# Fitting a minibinder to the exodeoxyribonuclease 7 small subunit

How does a small protein cover an oily surface that is also studded with negative charge? That is the problem posed by this site on the exodeoxyribonuclease 7 small subunit of Mycobacterium bovis, whose helices display leucines, valines and a tryptophan alongside several glutamates.

Target sequence: MVCDPNGDDTGRTHATVPVSQLGYEACRDELMEVVRLLEQGGLDLDASLRLWERGEQLAKRCEEHLAGARQRVSDVLAGDEAQNG

Starting 94-residue minibinder: SELVKALERLEKSLKKKGKASPSMSSILGAAKKAIKAGKSADEILAAVLKEIRKYYPSVKSVRDVFKVAKGDPAKEEVFKAIFTAIRKQFLKNN

Predicted structure:
């Protein structure tokens, strides 16, 4: 009931993959595409806002990956995380 | 800086069209200053939003900025250019 197949097939071919499922590289790649689309111009304001909002989700996901990596490094440096060596 | 040059070109274009305003110039200036200082994308965004709030006190987020700009082509162009530049800065830093 939630998935509304609105719009043409190209606009709906890949319901946006949830950012929670994207690795760092995939998030960064999609963010670069968001920027490319915004730079092309020709988008109305609402479309630009949606694209900016998607970019915000991607940037936050990128930061989550970076924060996680930073935490794992910090744990290693503190000596508390001996298990993974 | 490519990002600063893009914002400068926009500012000059608006002045030639008679569409420049003190508020848009001030907001563009805040963005350029933060970019030149090498600030992170989050820091640039914060600085820009703070400057915008001097003229539009109810603005708390980028969504609010887009609402303020709706219907004013000059504001739309300025804010889209700034936020695009912020995303590009994020990509450069990461």
């Amino acid at each position: 009931m939630v998935c509304d197949p609105n719009g043409d097939d190209t606009g709906r071919t890949h319901a946006t993959v949830p950012v929670s499922q994207l690795g760092y590289e995939a998030c960064r790649d999609e963010l670069m595409e968001v920027v490319r689309l915004l730079e092309q111009g020709g988008l109305d304001l609402d479309a630009s806002l949606r694209l900016w909002e998607r970019g915000e989700q991607l940037a936050k996901r990128c930061e989550e990956h970076l924060a996680g990596a930073r935490q794992r490094v910090s744990d290693v440096l503190a000596g508390d995380e001996a298990q993974n060596g | 800086s490519e990002l600063v040059k893009a914002l400068e070109r926009l500012e000059k274009s608006l002045k030639k069209k008679g569409k420049a305003s003190p508020s848009m110039s001030s907001i563009l200036g805040a963005a350029k200053k933060a970019i030149k200082a090498g600030k992170s994308a989050d820091e640039i965004l914060a600085a820009v939003l703070k400057e915008i709030r001097k003229y539009y006190p109810s603005v708390k987020s980028v969504r609010d900025v887009f609402k303020v700009a709706k219907g004013d082509p000059a504001k739309e162009e300025v804010f889209k250019a700034i936020f695009t530049a912020i995303r590009k800065q994020f990509l450069k830093n990461n």

All structures and outcomes here are computed, and none is confirmed by experiment. Each variant is made from, and compared with, the best design so far, called the current lead.

## 1. Phe66 to Ile, Arg87 to Tyr

How do Phe66 to Ile and Arg87 to Tyr affect the binder's recognition of the target?

Prediction: Recognition suffers. In the starting design, Phe66 on binder helix 4 rests against target Leu45, Ser48 and Leu49, while Arg87 on helix 5 meets target Val35, Trp52 and Glu56. The variant cannot be placed reliably on the target, so its contacts offer no explanation.

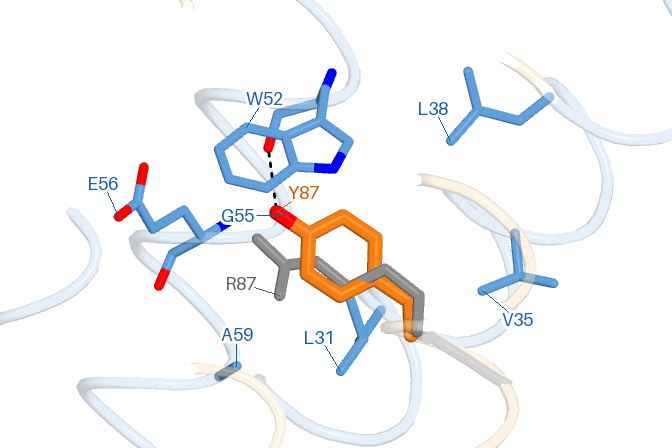
Binder Arg87 to Tyr near target Val35, Trp52 and Glu56, with the old side chain gray, the new one orange and target residues blue. Each close-up shows one of several predicted models, with close polar atoms joined by dashes; some don't hold up in repeat predictions, and the text doesn't count them.

## 2. Glu76 to Leu, Arg87 to Leu

Do Glu76 to Leu and Arg87 to Leu undermine what the current lead does well?

Prediction: No, they build on it, and both carry forward. Binder position 76, on helix 5, still touches target Leu45. Leu87 keeps target Val35 and Trp52 and trades Glu56 for Leu31 and Gly55. Leucine plausibly suits this oily patch better than charged arginine, although neither mutation is tested alone.

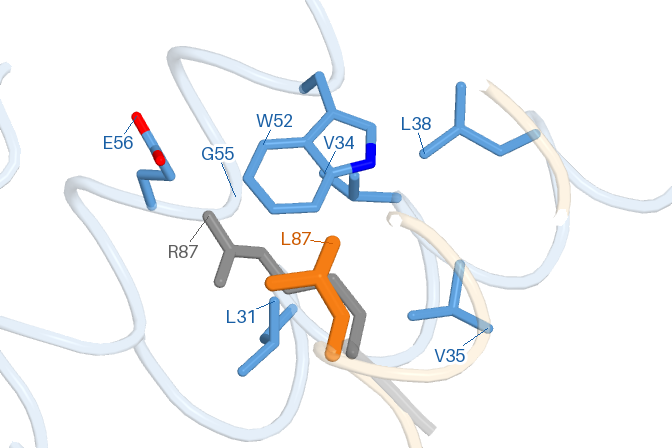
Binder Arg87 to Leu among target Leu31, Val35, Trp52 and Gly55.

## 3. Arg63 to Asn, Lys80 to Gln

Do Arg63 to Asn and Lys80 to Gln reduce the binder's predicted affinity?

Prediction: Yes, they reduce it. On binder helix 4, Asn63 replaces a salt bridge to target Glu53 with a hydrogen bond. On helix 5, Gln80 stays against target Ser48 and adds a hydrogen bond to it. Losing two positive charges against an acidic target may outweigh these new bonds.

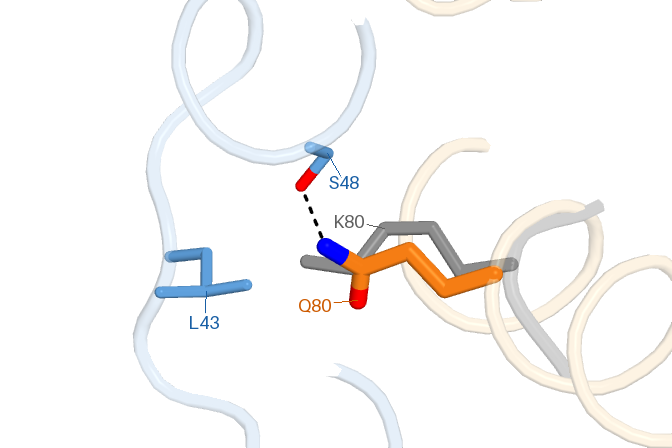
Binder Lys80 to Gln beside target Leu43 and Ser48.

## 4. Val62 to Ile, Leu87 to Tyr

If Val62 to Ile and Leu87 to Tyr were made, would modelled binding suffer?

Prediction: Yes, it would. Ile62, on binder helix 4, keeps target Trp52 and adds Glu56. Tyr87 hydrogen-bonds to the backbone of those same target residues, but the binder shifts, and its Arg63 and Phe66 lose target Leu49 and Leu45, respectively. The ring may be too large for the original fit.

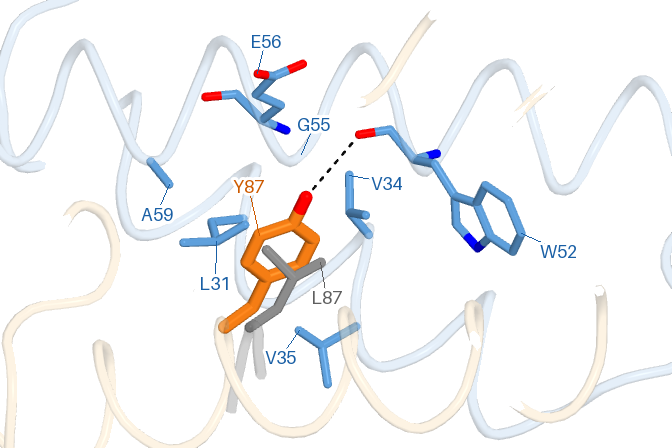
Binder Leu87 to Tyr near target Trp52, Glu56 and Ala59.

## 5. Val62 to Phe, Leu76 to Gln

What do Val62 to Phe and Leu76 to Gln do to recognition of the target?

Prediction: Recognition suffers. Binder Phe62 spreads beyond target Trp52 to Leu49, Glu53 and Glu56, and binder Gln76 stays on target Leu45. However, binder Leu87 loses target Trp52, suggesting that the added bulk disturbs neighbouring packing.

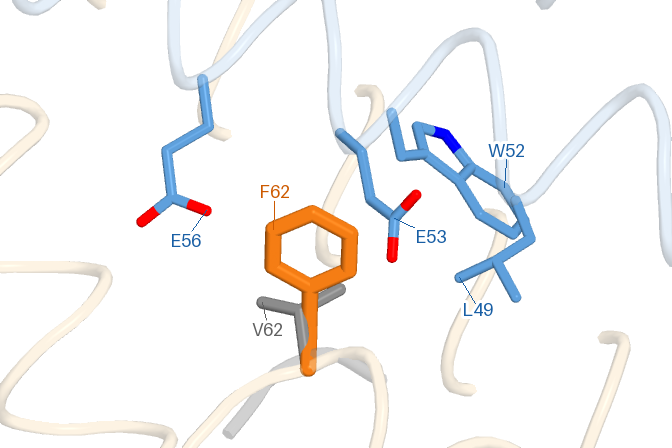
Binder Val62 to Phe beside target Leu49, Trp52, Glu53 and Glu56.

## 6. Ala41 to Gly, Leu76 to Gln

Do Ala41 to Gly and Leu76 to Gln undermine the current lead's strengths?

Prediction: No, they build on them, and this variant becomes the current lead. Binder position 41, on helix 3, has no lasting target contact either way, and Gln76 keeps target Leu45. Binder Lys80 gains a hydrogen bond to the backbone of target Leu43, while binder Phe90 loses target Leu31 and Cys62. These mixed changes leave the gain unexplained. Since variant 5 shares Gln76, the different outcomes trace to Phe62, Gly41 or both.

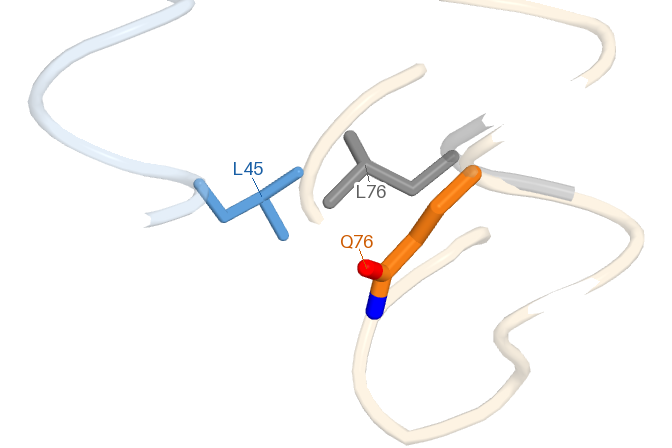
Binder Leu76 to Gln next to target Leu45.

## 7. Arg63 to Asn, Thr84 to Trp

Do Arg63 to Asn and Thr84 to Trp lower the expected affinity?

Prediction: Yes, sharply. Binder Asn63 again gives up the salt bridge to target Glu53, and this time loses Leu49 too. On binder helix 5, Thr84 only grazes the target, whereas Trp84 presses against target Leu38 and Glu39, and binder Lys88 loses its packing against that glutamate. Both lost charge and crowding could contribute.

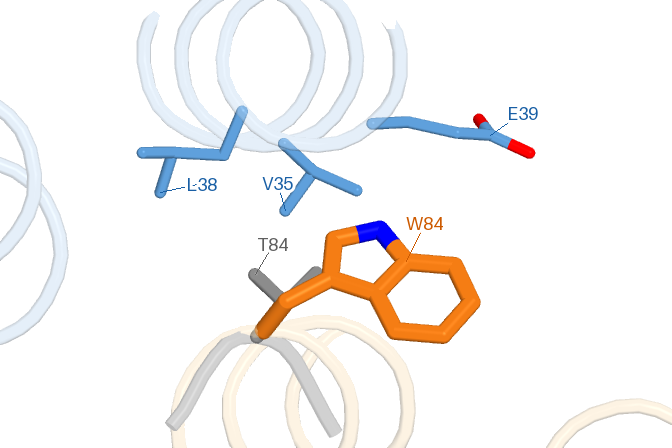
Binder Thr84 to Trp near target Val35, Leu38 and Glu39.

## 8. Gln76 to Glu, Phe90 to Trp

With Gln76 to Glu and Phe90 to Trp, would computed binding suffer?

Prediction: No, it would hold steady. Binder Glu76 keeps target Leu45. On helix 5, Trp90 retains target Ala59 and Glu63, adds Leu31 and Cys62, and hydrogen-bonds to Glu63. Losses may offset this, as binder Lys80 releases target Leu43 and binder Leu91 leaves target Val35. The current lead stays.

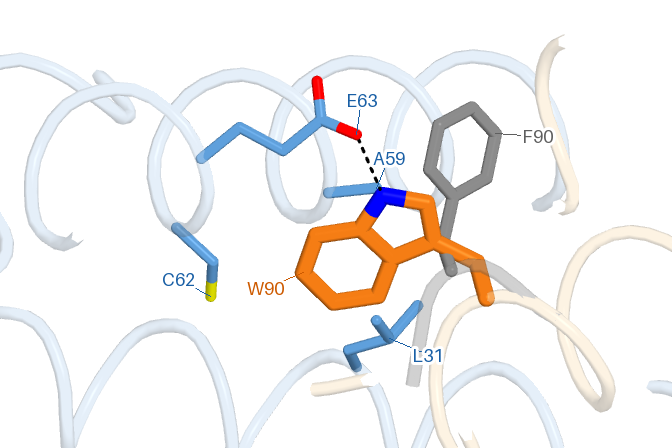
Binder Phe90 to Trp among target Leu31, Ala59, Cys62 and Glu63.

## 9. Ser61 to Thr, Phe90 to Trp

How does recognition respond to Ser61 to Thr and Phe90 to Trp?

Prediction: It looks essentially the same. Neither residue at binder loop position 61 engages the target steadily. Trp90 repeats its contacts from variant 8, but binder Phe83 and Asn94 lose backbone hydrogen bonds with target Trp52 and Tyr24, respectively. Neither mutation is kept.

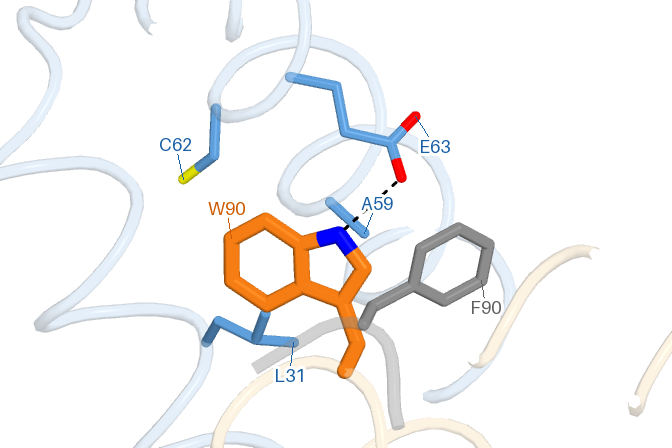
Binder Phe90 to Trp beside target Ala59, Cys62 and Glu63.

## 10. Arg63 to Lys, Gln76 to Phe, Leu87 to Trp

Do Arg63 to Lys, Gln76 to Phe and Leu87 to Trp undermine the current lead?

Prediction: Yes, they do. Binder Lys63 merely brushes target Glu53, so keeping the charge does not keep the salt bridge. Phe76 extends to target Ser48, Leu49 and Trp52, and Trp87 adds target Leu31, Val34 and Glu56. The binder moves, perhaps to accommodate these rings, and its Val62 and Phe66 lose target Trp52 and Leu45, respectively.

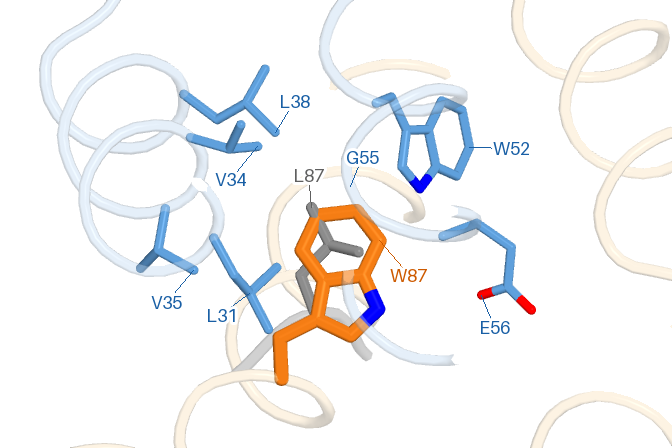
Binder Leu87 to Trp among target Leu31, Val34, Val35 and Trp52.

## 11. Leu45 to Lys, Gln76 to Glu, Phe90 to Trp

Do the binder mutations Leu45 to Lys, Gln76 to Glu and Phe90 to Trp reduce predicted affinity?

Prediction: No, they raise it, and all three carry forward. Lys45, on binder helix 3, preserves the leucine's contact with target Trp52 and adds a salt bridge to target Glu56. Glu76 stays on target Leu45, while Trp90 adds target Trp52, Glu56 and a hydrogen bond to Glu63. Only Lys45 separates this from variant 8, so it earns the credit in this setting, probably because its carbon chain packs while its tip pairs with the acid.

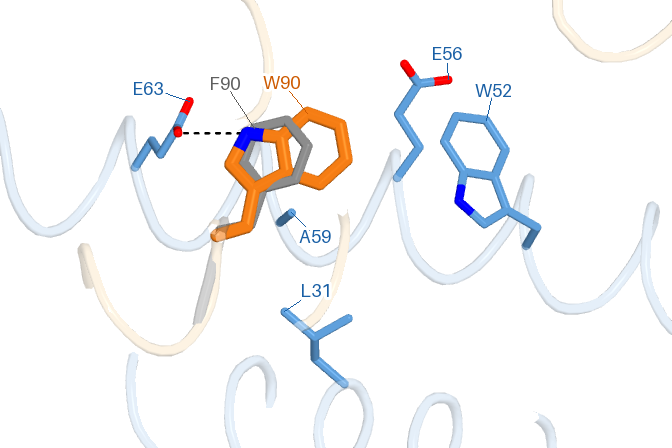
Binder Phe90 to Trp near target Trp52, Glu56, Ala59 and Glu63.

## 12. Ala46 to Lys, Ile52 to Val

If the binder took on Ala46 to Lys and Ile52 to Val, would modelled binding suffer?

Prediction: No, it would stay about level. Both positions lie on binder helix 3 and lack persistent target contacts before and after. Extra positive charge seems to offer little without a partner, and the current lead is unchanged.

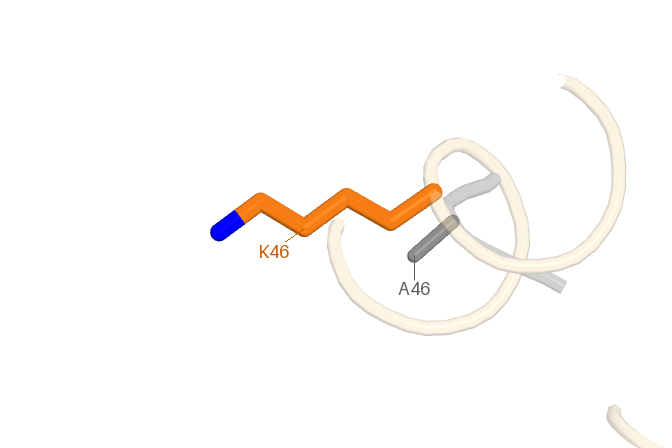
Binder Ala46 to Lys, with no target residue close enough to draw.

## 13. Phe66 to Leu, Leu87 to Trp

What is the effect of Phe66 to Leu and Leu87 to Trp on recognition?

Prediction: Recognition suffers. Binder Leu66 keeps target Leu45 and Leu49 but exchanges Ser48 for Asp46, an awkward neighbour for an oily side chain. Binder Trp87 leaves target Val35 and reaches Glu56 and Ala59. Either change could be responsible.

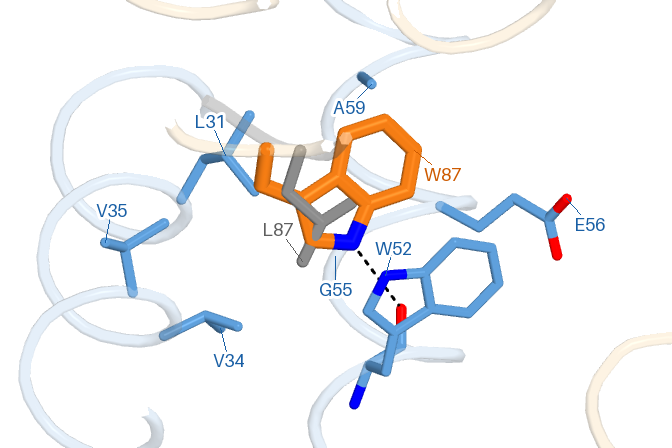
Binder Leu87 to Trp near target Val35, Trp52, Glu56 and Ala59.

## 14. Val62 to Trp, Lys88 to Met

Do Val62 to Trp and Lys88 to Met undermine what the current lead achieves?

Prediction: Yes, severely. Binder Trp62 adds bulk yet still touches only target Trp52. Met88, on binder helix 5, keeps target Val35 but loses both packing and a salt bridge with Glu39. Backbone hydrogen bonds with target Trp52 and Tyr24 also disappear. Crowding and the lost charge pair are both plausible causes.

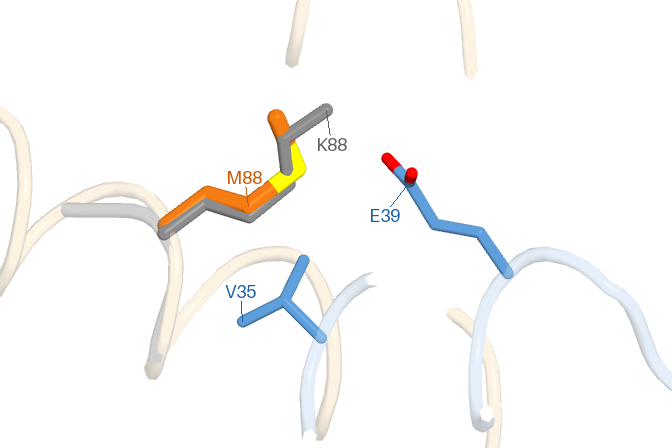
Binder Lys88 to Met beside target Val35 and Glu39.

## What does this target want from a binder?

The best design is variant 11, which ranks far above the start and has a moderately confident predicted interface. It carries Ala41 to Gly, Leu45 to Lys, Arg87 to Leu and Phe90 to Trp, with position 76 back at glutamate.

Final sequence: SELVKALERLEKSLKKKGKASPSMSSILGAAKKAIKAGKSGDEIKAAVLKEIRKYYPSVKSVRDVFKVAKGDPAKEEVFKAIFTAILKQWLKNN

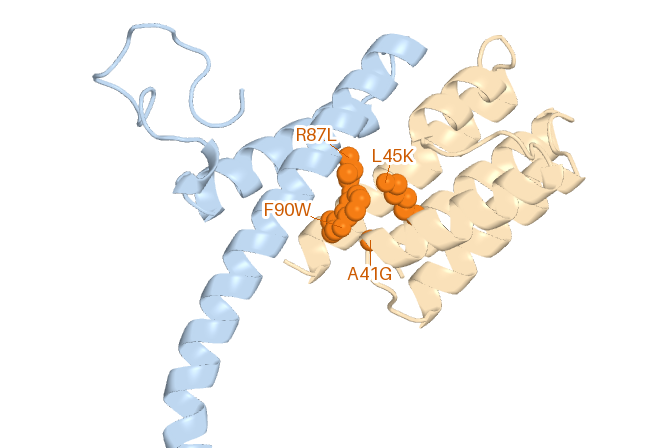
The final complex, with the target pale blue, the binder pale orange and side chains that differ from the start as orange spheres.

The predictions favor a hydrophobic centre of well-matched size: binder Leu87 and Leu91 against target Leu31 and Val35, binder Val62 and Phe83 against target Trp52, and binder Phe66 across target Leu45 and Leu49. Binder position 90 accepts phenylalanine or tryptophan, and position 76 tolerates glutamate, glutamine or leucine.

Around that centre, they favor long, positive side chains that both pack and pair: binder Lys45, Arg63 and Lys88 with target Glu56, Glu53 and Glu39, respectively. They argue against breaking those pairs, replacing binder Phe66, enlarging binder Val62 or Thr84, or putting an aromatic ring at position 87, although each warning rests on mutations made in combination.